The target was a CENP-V/GFA domain-containing protein.

Target sequence: MPLTAEDFNRAMAPSTDERRIYKGNCHCGNVRFTIKIAPLEQSKVVCCNCSSCVKHGYLLVYPRIEDVVFTHGSMDSMSEYRCATMSRPHKFCGNCGTPVMIQLEHGDTHHLRENIAVNIRTLEDVDEVLDKIQFQRFDGKNEIGEKYSLPPV

Starting minibinder sequence: QNETVLLEAEYEGEIMRLIKRNGDAVVEIGGREVLIGKNVVAERDGNIVTIRDKKTDETVTIDVSKLKSKAAREFYDVVMFAILMILILQ

A model of the two together, with the target as the first chain:
């Protein structure tokens, strides 16, 4: 029996019941949205050192899907990148290239189907609070155990 | 061999440990060990969580209803966070 959404949400629970609305957008503005989460200073913001997260520049929070509201564009209006193994869709603006979100629902990931990964670098004024965030650093490079290498041309 | 205990907590009269061993994360409960890496799977049956290395079949189990102390609950949350991040990255 797989893990549940309750297991995921417990692992990601913030230290506070306070919630704020943050506005986010890609650089060109074709994708605009709000998210409702704990204050970023008290949120579990994930910083992973794996090659994908490093190259995309991800700093991730995992709100519930119902707490992400698009005001321009949509999930479907963004371009997507998947690794060669049919991994999760990485959603980015096709016009300006801003990496925005990762859809987590895929196959047997019942514990992730209620959540979406959001890149906090897309949130307005996030640069003003980055030094106050207690990042949850994850050593994905070592814990995954496979070395990234460029595919041959 | 380089080994550092990152966390420990009492659980059911035994000690649970999260160990960094030569760069690898390992969960030890009651003398059984599971590597928290690319072969990890976790399954839940009611309150029983089973953590298994699918390559070696080594397992540990945790009854979440018996996590009584703050330290035991924090240990469980840290271990589950690591497993969930590994599953997300795959």
């Amino acid at each position: 029996m797989p893990l549940t959404a309750e297991d995921f949400n417990r692992a990601m629970a913030p230290s506070t019941d306070e919630r704020r609305i943050y506005k986010g957008n890609c650089h060109c503005g074709n994708v605009r949205f709000t998210i409702k989460i704990a204050p970023l200073e008290q949120s579990k913001v994930v910083c992973c050192n794996c090659s994908s997260c490093v190259k995309h520049g991800y700093l991730l929070v995992y709100p519930r899907i119902e707490d992400v509201v698009f005001t321009h564009g949509s999930m479907d209006s963004m371009s997507e990148y998947r690794c060669a193994t049919m991994s999760r869709p990485h959603k980015f603006c096709g016009n300006c290239g801003t990496p925005v979100m990762i859809q987590l629902e895929h196959g047997d990931t019942h514990h992730l189907r209620e959540n979406i990964a959001v890149n906090i670098r897309t949130l307005e004024d996030v640069d003003e609070v980055l030094d106050k965030i207690q990042f949850q650093r994850f050593d994905g490079k070592n814990e995954i155990g496979e070395k990234y290498s460029l595919p041959p041309v | 061999q380089n080994e550092t205990v990152l966390l420990e907590a009492e659980y059911e009269g035994e000690i649970m440990r999260l160990i960094k061993r030569n760069g690898d994360a390992v969960v030890e409960i009651g003398g059984r060990e599971v590597l928290i890496g690319k072969n990890v799977v976790a399954e839940r049956d009611g309150n029983i969580v089973t953590i298994r290395d699918k390559k070696t079949d080594e397992t540990v189990t945790i009854d979440v209803s018996k996590l009584k102390s703050k330290a035991a609950r924090e240990f469980y949350d840290v271990v589950m966070f690591a497993i969930l991040m590994i599953l997300i990255l795959q």

All structures and outcomes described here were computed by a structure prediction model, not measured, and real binding may differ.

## Step 1: Positions 42, 73 and 81

With A42->Q + R73->Q + F81->M in place, the binder was predicted to fall far short of the starting design, the initial baseline. Binder A42 had rested on target L3, R73 had grazed target R10, and F81 had lain against target M12, V46 and Q136. The variant could not be placed reliably on the target, and no single edit could be blamed.

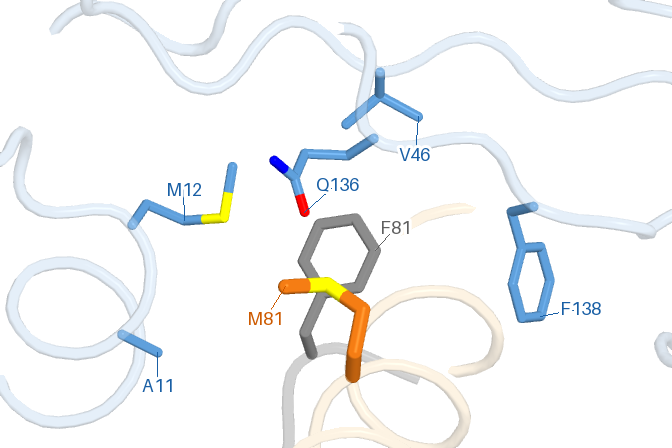
F81->M, with the old side chain in gray, the new one in orange, and target residues including M12, V46 and Q136 in blue. Each close-up shows one of several predicted models, with close polar atoms joined by dashes; the text goes by what most predictions agree on, which may be fewer bonds.

## Step 2: Position 89

The L89->D variant probably bound the target less well, according to the model, and was set aside. Near the end of the binder's helix, L89 had touched target C48, F138 and I144. No dependable arrangement emerged for aspartate, but a charge was presumably costly in such nonpolar surroundings.

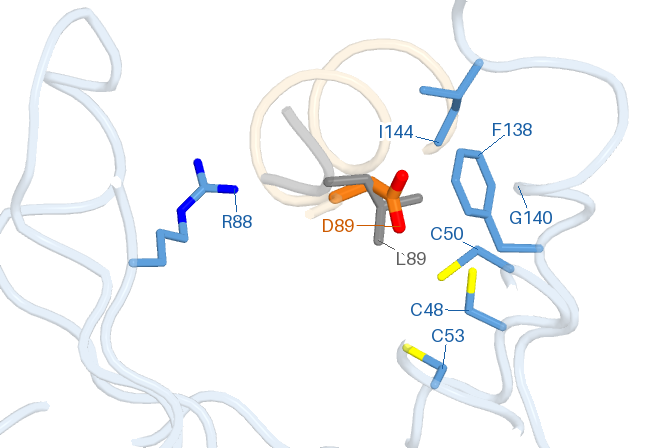
L89->D among target C48, C50, F138 and I144.

## Step 3: Position 82

Compared with the baseline, the binder carrying A82->R showed a large gain in predicted affinity. Alanine on the binder's helix had scarcely reached target F138, whereas arginine formed a salt bridge with target E143. That charge pairing likely drove the gain, although contacts also shifted elsewhere: binder A25 settled against E143, while binder K38 lost its backbone hydrogen bond to it. This variant became the baseline.

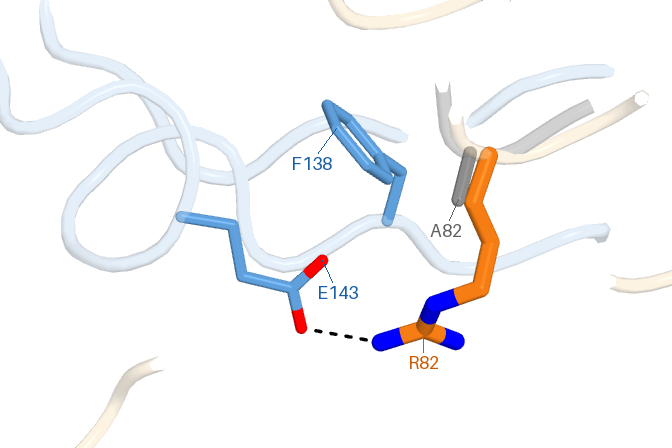
A82->R beside target F138 and E143.

## Step 4: Positions 25, 81 and 82

The binder was altered by A25->S + F81->N + R82->K, and its modelled grip loosened. Lysine preserved the salt bridge to target E143, and serine, on a binder strand, hydrogen-bonded to the same glutamate. Asparagine offered a hydrogen bond to target Q136 but surrendered the ring's packing against target M12 and V46. That loss was a plausible cause, though not an isolated one. None of the edits was kept.

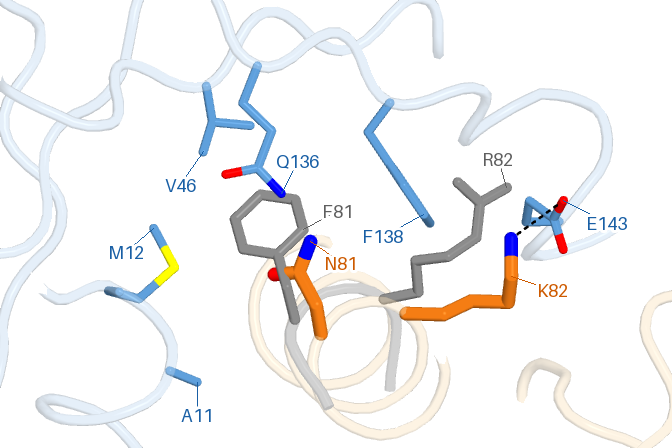
F81->N + R82->K with target M12, V46, Q136 and E143.

## Step 5: Position 44

Once the binder acquired R44->N, the complex was expected to be about as stable as before. This strand residue kept its backbone hydrogen bond with target M1, while its salt bridge to target D7 became a hydrogen bond. A neutral polar partner apparently sufficed there. The baseline retained arginine.

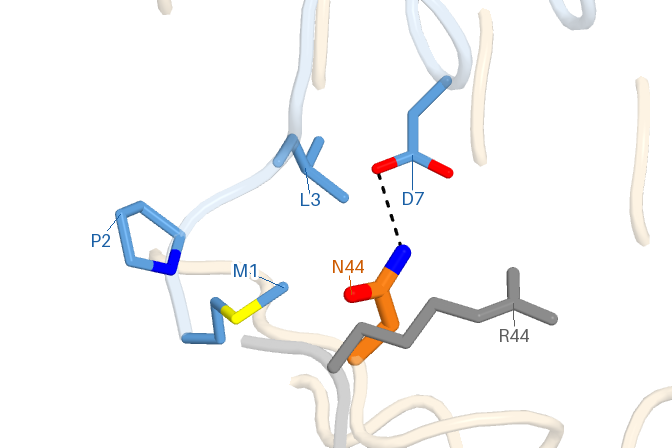
R44->N near target M1, P2, L3 and D7.

## Step 6: Position 85

With M85->F in place, the binder underperformed the baseline in the prediction, so methionine stayed. The ring kept this helix position's contacts with target V46 and F138 and added C48 and Y62. However, binder L87 and Q90 lost their backbone hydrogen bonds to target R88, suggesting that the rigid ring displaced the end of the helix.

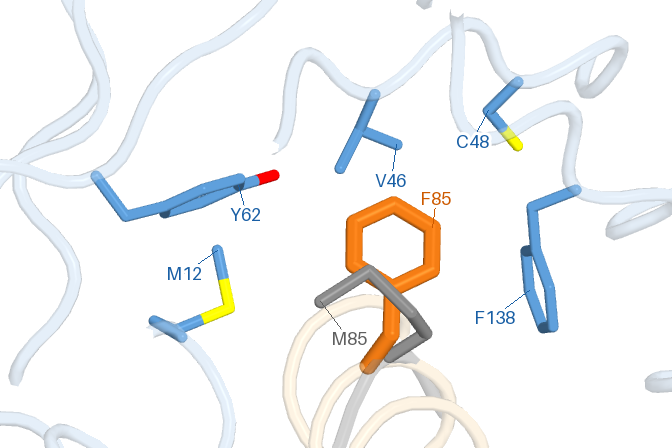
M85->F among target V46, C48, Y62 and F138.

## Step 7: Position 90

The Q90->F variant was predicted to bind more weakly and was dropped. Both side chains at the binder's last position leaned on target I144, but only with glutamine did the backbone hydrogen-bond to target R88. The ring seemingly offered nothing to repay that loss.

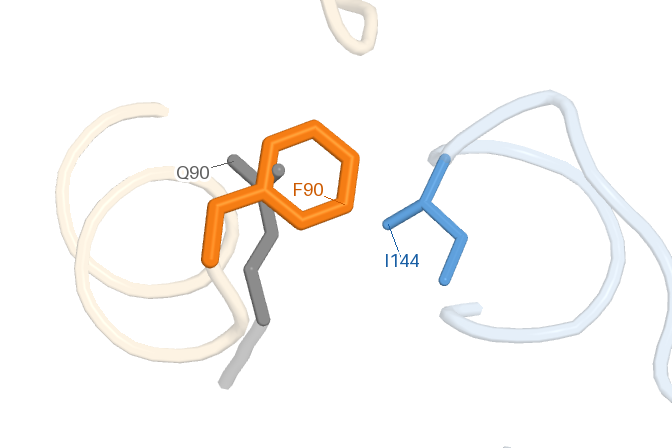
Q90->F next to target I144.

## Step 8: Positions 20, 86 and 90

Relative to the baseline, the binder carrying K20->Y + I86->L + Q90->Y showed a large loss of computed affinity. On a binder strand, K20 had formed salt bridges with target D139 and E143. Binder I86 had touched target F138 and I144, and Q90 had engaged target R88 and I144. The model found no trustworthy binding geometry for the variant, leaving the cause unresolved, and the baseline stood.

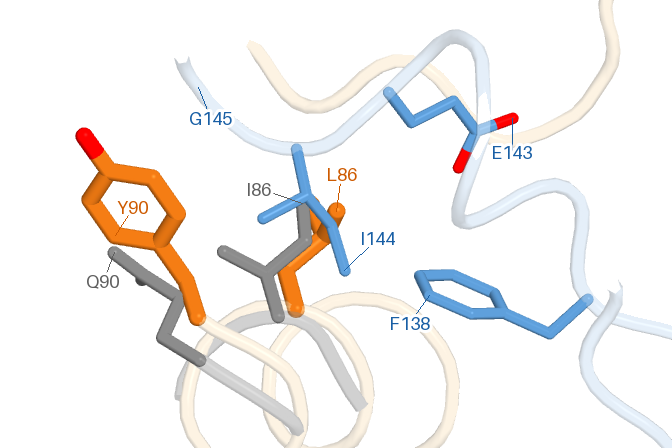
I86->L + Q90->Y with target F138, E143, I144 and G145.

## Step 9: Position 38

The binder was altered by K38->V, which left its predicted grip much as it was. Lysine in this loop had only brushed target E143 and I144. Valine nestled against I144, as did binder L89, but binder Q90 lost its contacts with target I144 and R88. These shifts may have cancelled out, and the edit was not adopted.

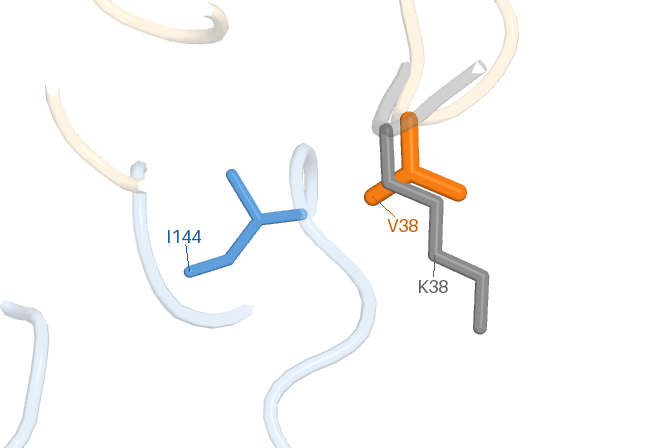
K38->V beside target I144.

## Step 10: Position 87

When the binder acquired L87->E, the complex was expected to become more stable. Leucine had engaged target R88 through its backbone alone, whereas glutamate lay against target H111 and hydrogen-bonded to it. Giving the histidine a polar partner apparently outweighed setbacks elsewhere: binder K20 lost its salt bridges, and binder D24 came near the similarly charged target E143. The edit joined the baseline.

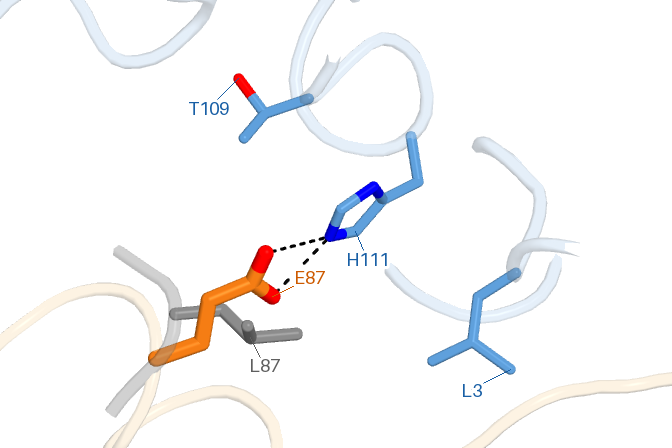
L87->E with target L3, T109 and H111.

## Step 11: Position 84

With L84->I in place, the binder was computed to do worse than the baseline, which kept leucine. From the binder's helix, leucine had spanned target L3 and F8, while isoleucine held only F8. Branching closer to the backbone probably cost it the necessary reach.

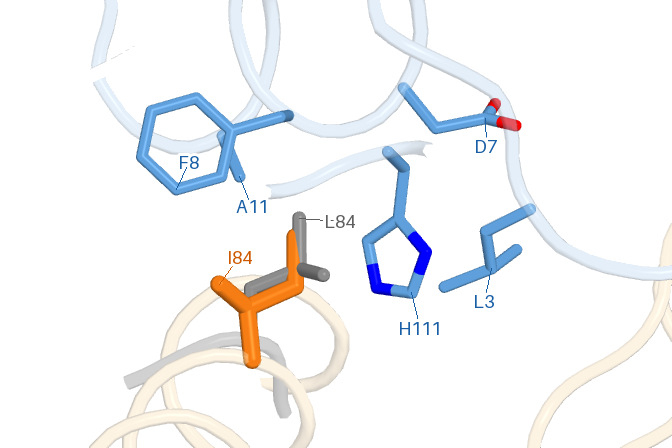
L84->I facing target L3, F8 and H111.

## Step 12: Positions 73, 88 and 90

The R73->W + I88->Y + Q90->W variant probably bound far worse, by the model's account. Binder W73 rested on target R10, and W90 kept target I144 but lost G145. Binder Y88 leaned on target R88 and gave up the isoleucine's contacts with target F8 and L104. The hydrogen bond from binder E87 to target H111 also vanished. The combined bulk may have fitted poorly, and the edits were discarded.

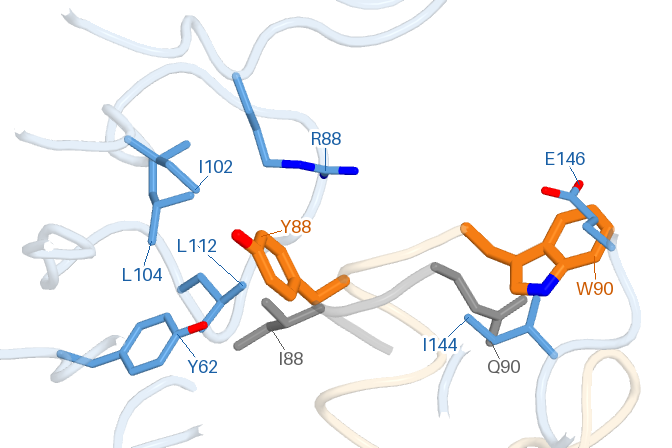
I88->Y + Q90->W among target Y62, R88, L104, L112 and I144.

## Step 13: Positions 24, 78 and 84

Against the baseline, the binder carrying D24->K + V78->E + L84->F showed a gain in predicted affinity. On a binder strand, K24 removed the negative charge near target E143 and hydrogen-bonded to the backbone of target N142, while binder K20 recovered its salt bridges. On the helix, E78 hydrogen-bonded to target Q136, where valine had made no lasting contact. Binder F84 kept target L3 and F8 and extended to D7, A11 and H111. Any of the edits could have contributed, and all passed into the baseline.

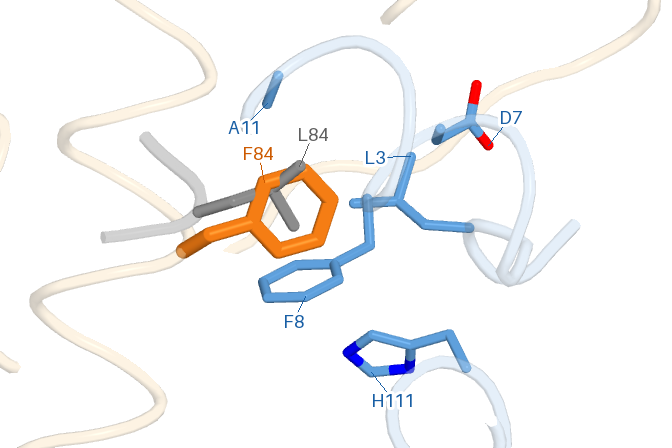
L84->F facing target L3, D7, F8, A11 and H111.

## Step 14: Position 88

The binder was altered by I88->Y alone, and its modelled hold weakened. Isoleucine had fitted against target F8, Y62 and L104. Tyrosine hydrogen-bonded to Y62 but lost F8, as in step 12, and binder positions 87 and 88 lost their backbone hydrogen bonds to target R88. The site appeared to prefer a compact aliphatic group, and isoleucine stayed.

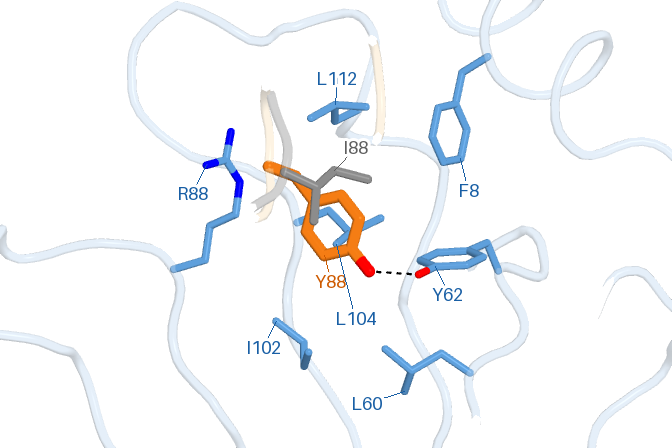
I88->Y among target F8, Y62, R88 and L104.

## Step 15: Position 43

Given E43->Y, the binder was expected to form a complex about as stable as before. Glutamate on this strand had lain against target M1, whereas tyrosine merely skimmed M1 and L3. The contact seemed to matter little, and the baseline was unchanged.

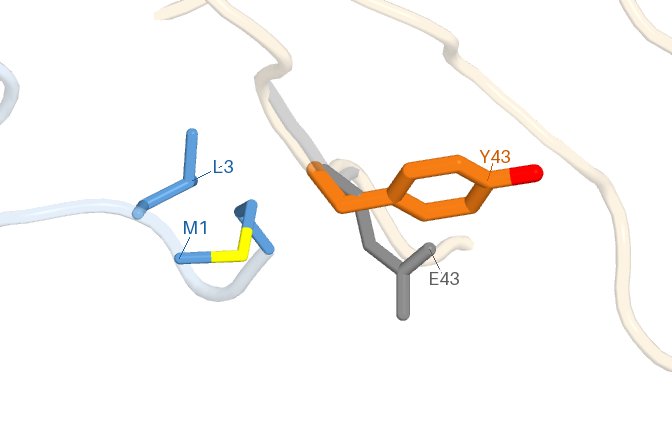
E43->Y near target M1 and L3.

## Step 16: Position 23

With G23->N in place, the binder roughly matched the baseline in the prediction. Glycine in this loop had made only glancing contact with target D139, N142 and E143. Asparagine settled against N142, perhaps too peripheral a contact to count, and was not carried forward.

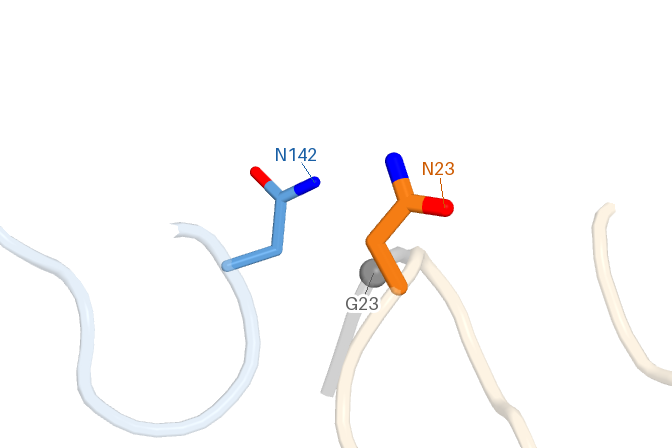
G23->N beside target N142.

## The design and its interface

The best design overall came from step 13 and was predicted to bind far better than the start. It carried D24->K + V78->E + A82->R + L84->F + L87->E.

Final sequence: QNETVLLEAEYEGEIMRLIKRNGKAVVEIGGREVLIGKNVVAERDGNIVTIRDKKTDETVTIDVSKLKSKAAREFYDEVMFRIFMIEILQ

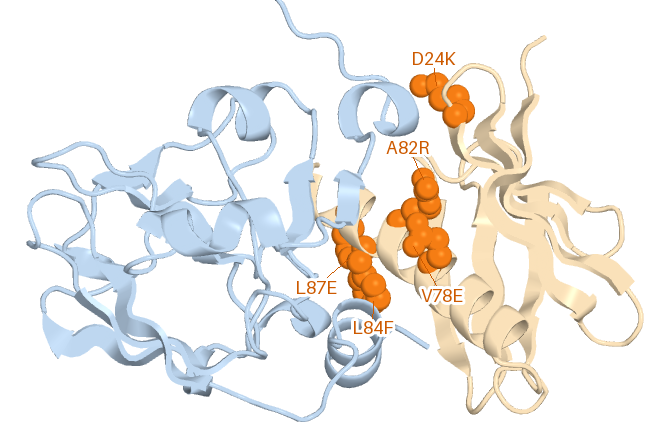
The whole final complex, with the target in pale blue, the binder in pale orange, and side chains differing from the start as orange spheres.

The predictions favored a binder helix with a closely fitted nonpolar face. Aromatic F81 met target M12 and V46, and F84 met target L3 and F8. Flexible M85 and aliphatic I86, I88 and L89 covered a surface that included target Y62, L104, F138 and I144.

Around that face they favored complementary polar groups, most clearly binder R82 opposite target E143 and binder E87 beside target H111. Binder K20, K24 and E78 suited the same pattern, although none was tested alone. Binder positions 23, 38, 43 and 44 tolerated the replacements tried.

The predictions argued against aspartate at binder position 89, isoleucine at 84, and aromatic rings at 85, 88 or 90, where each ring tried alone cost backbone hydrogen bonding to target R88. Replacing binder F81 also looked risky, though it was only tried alongside other edits.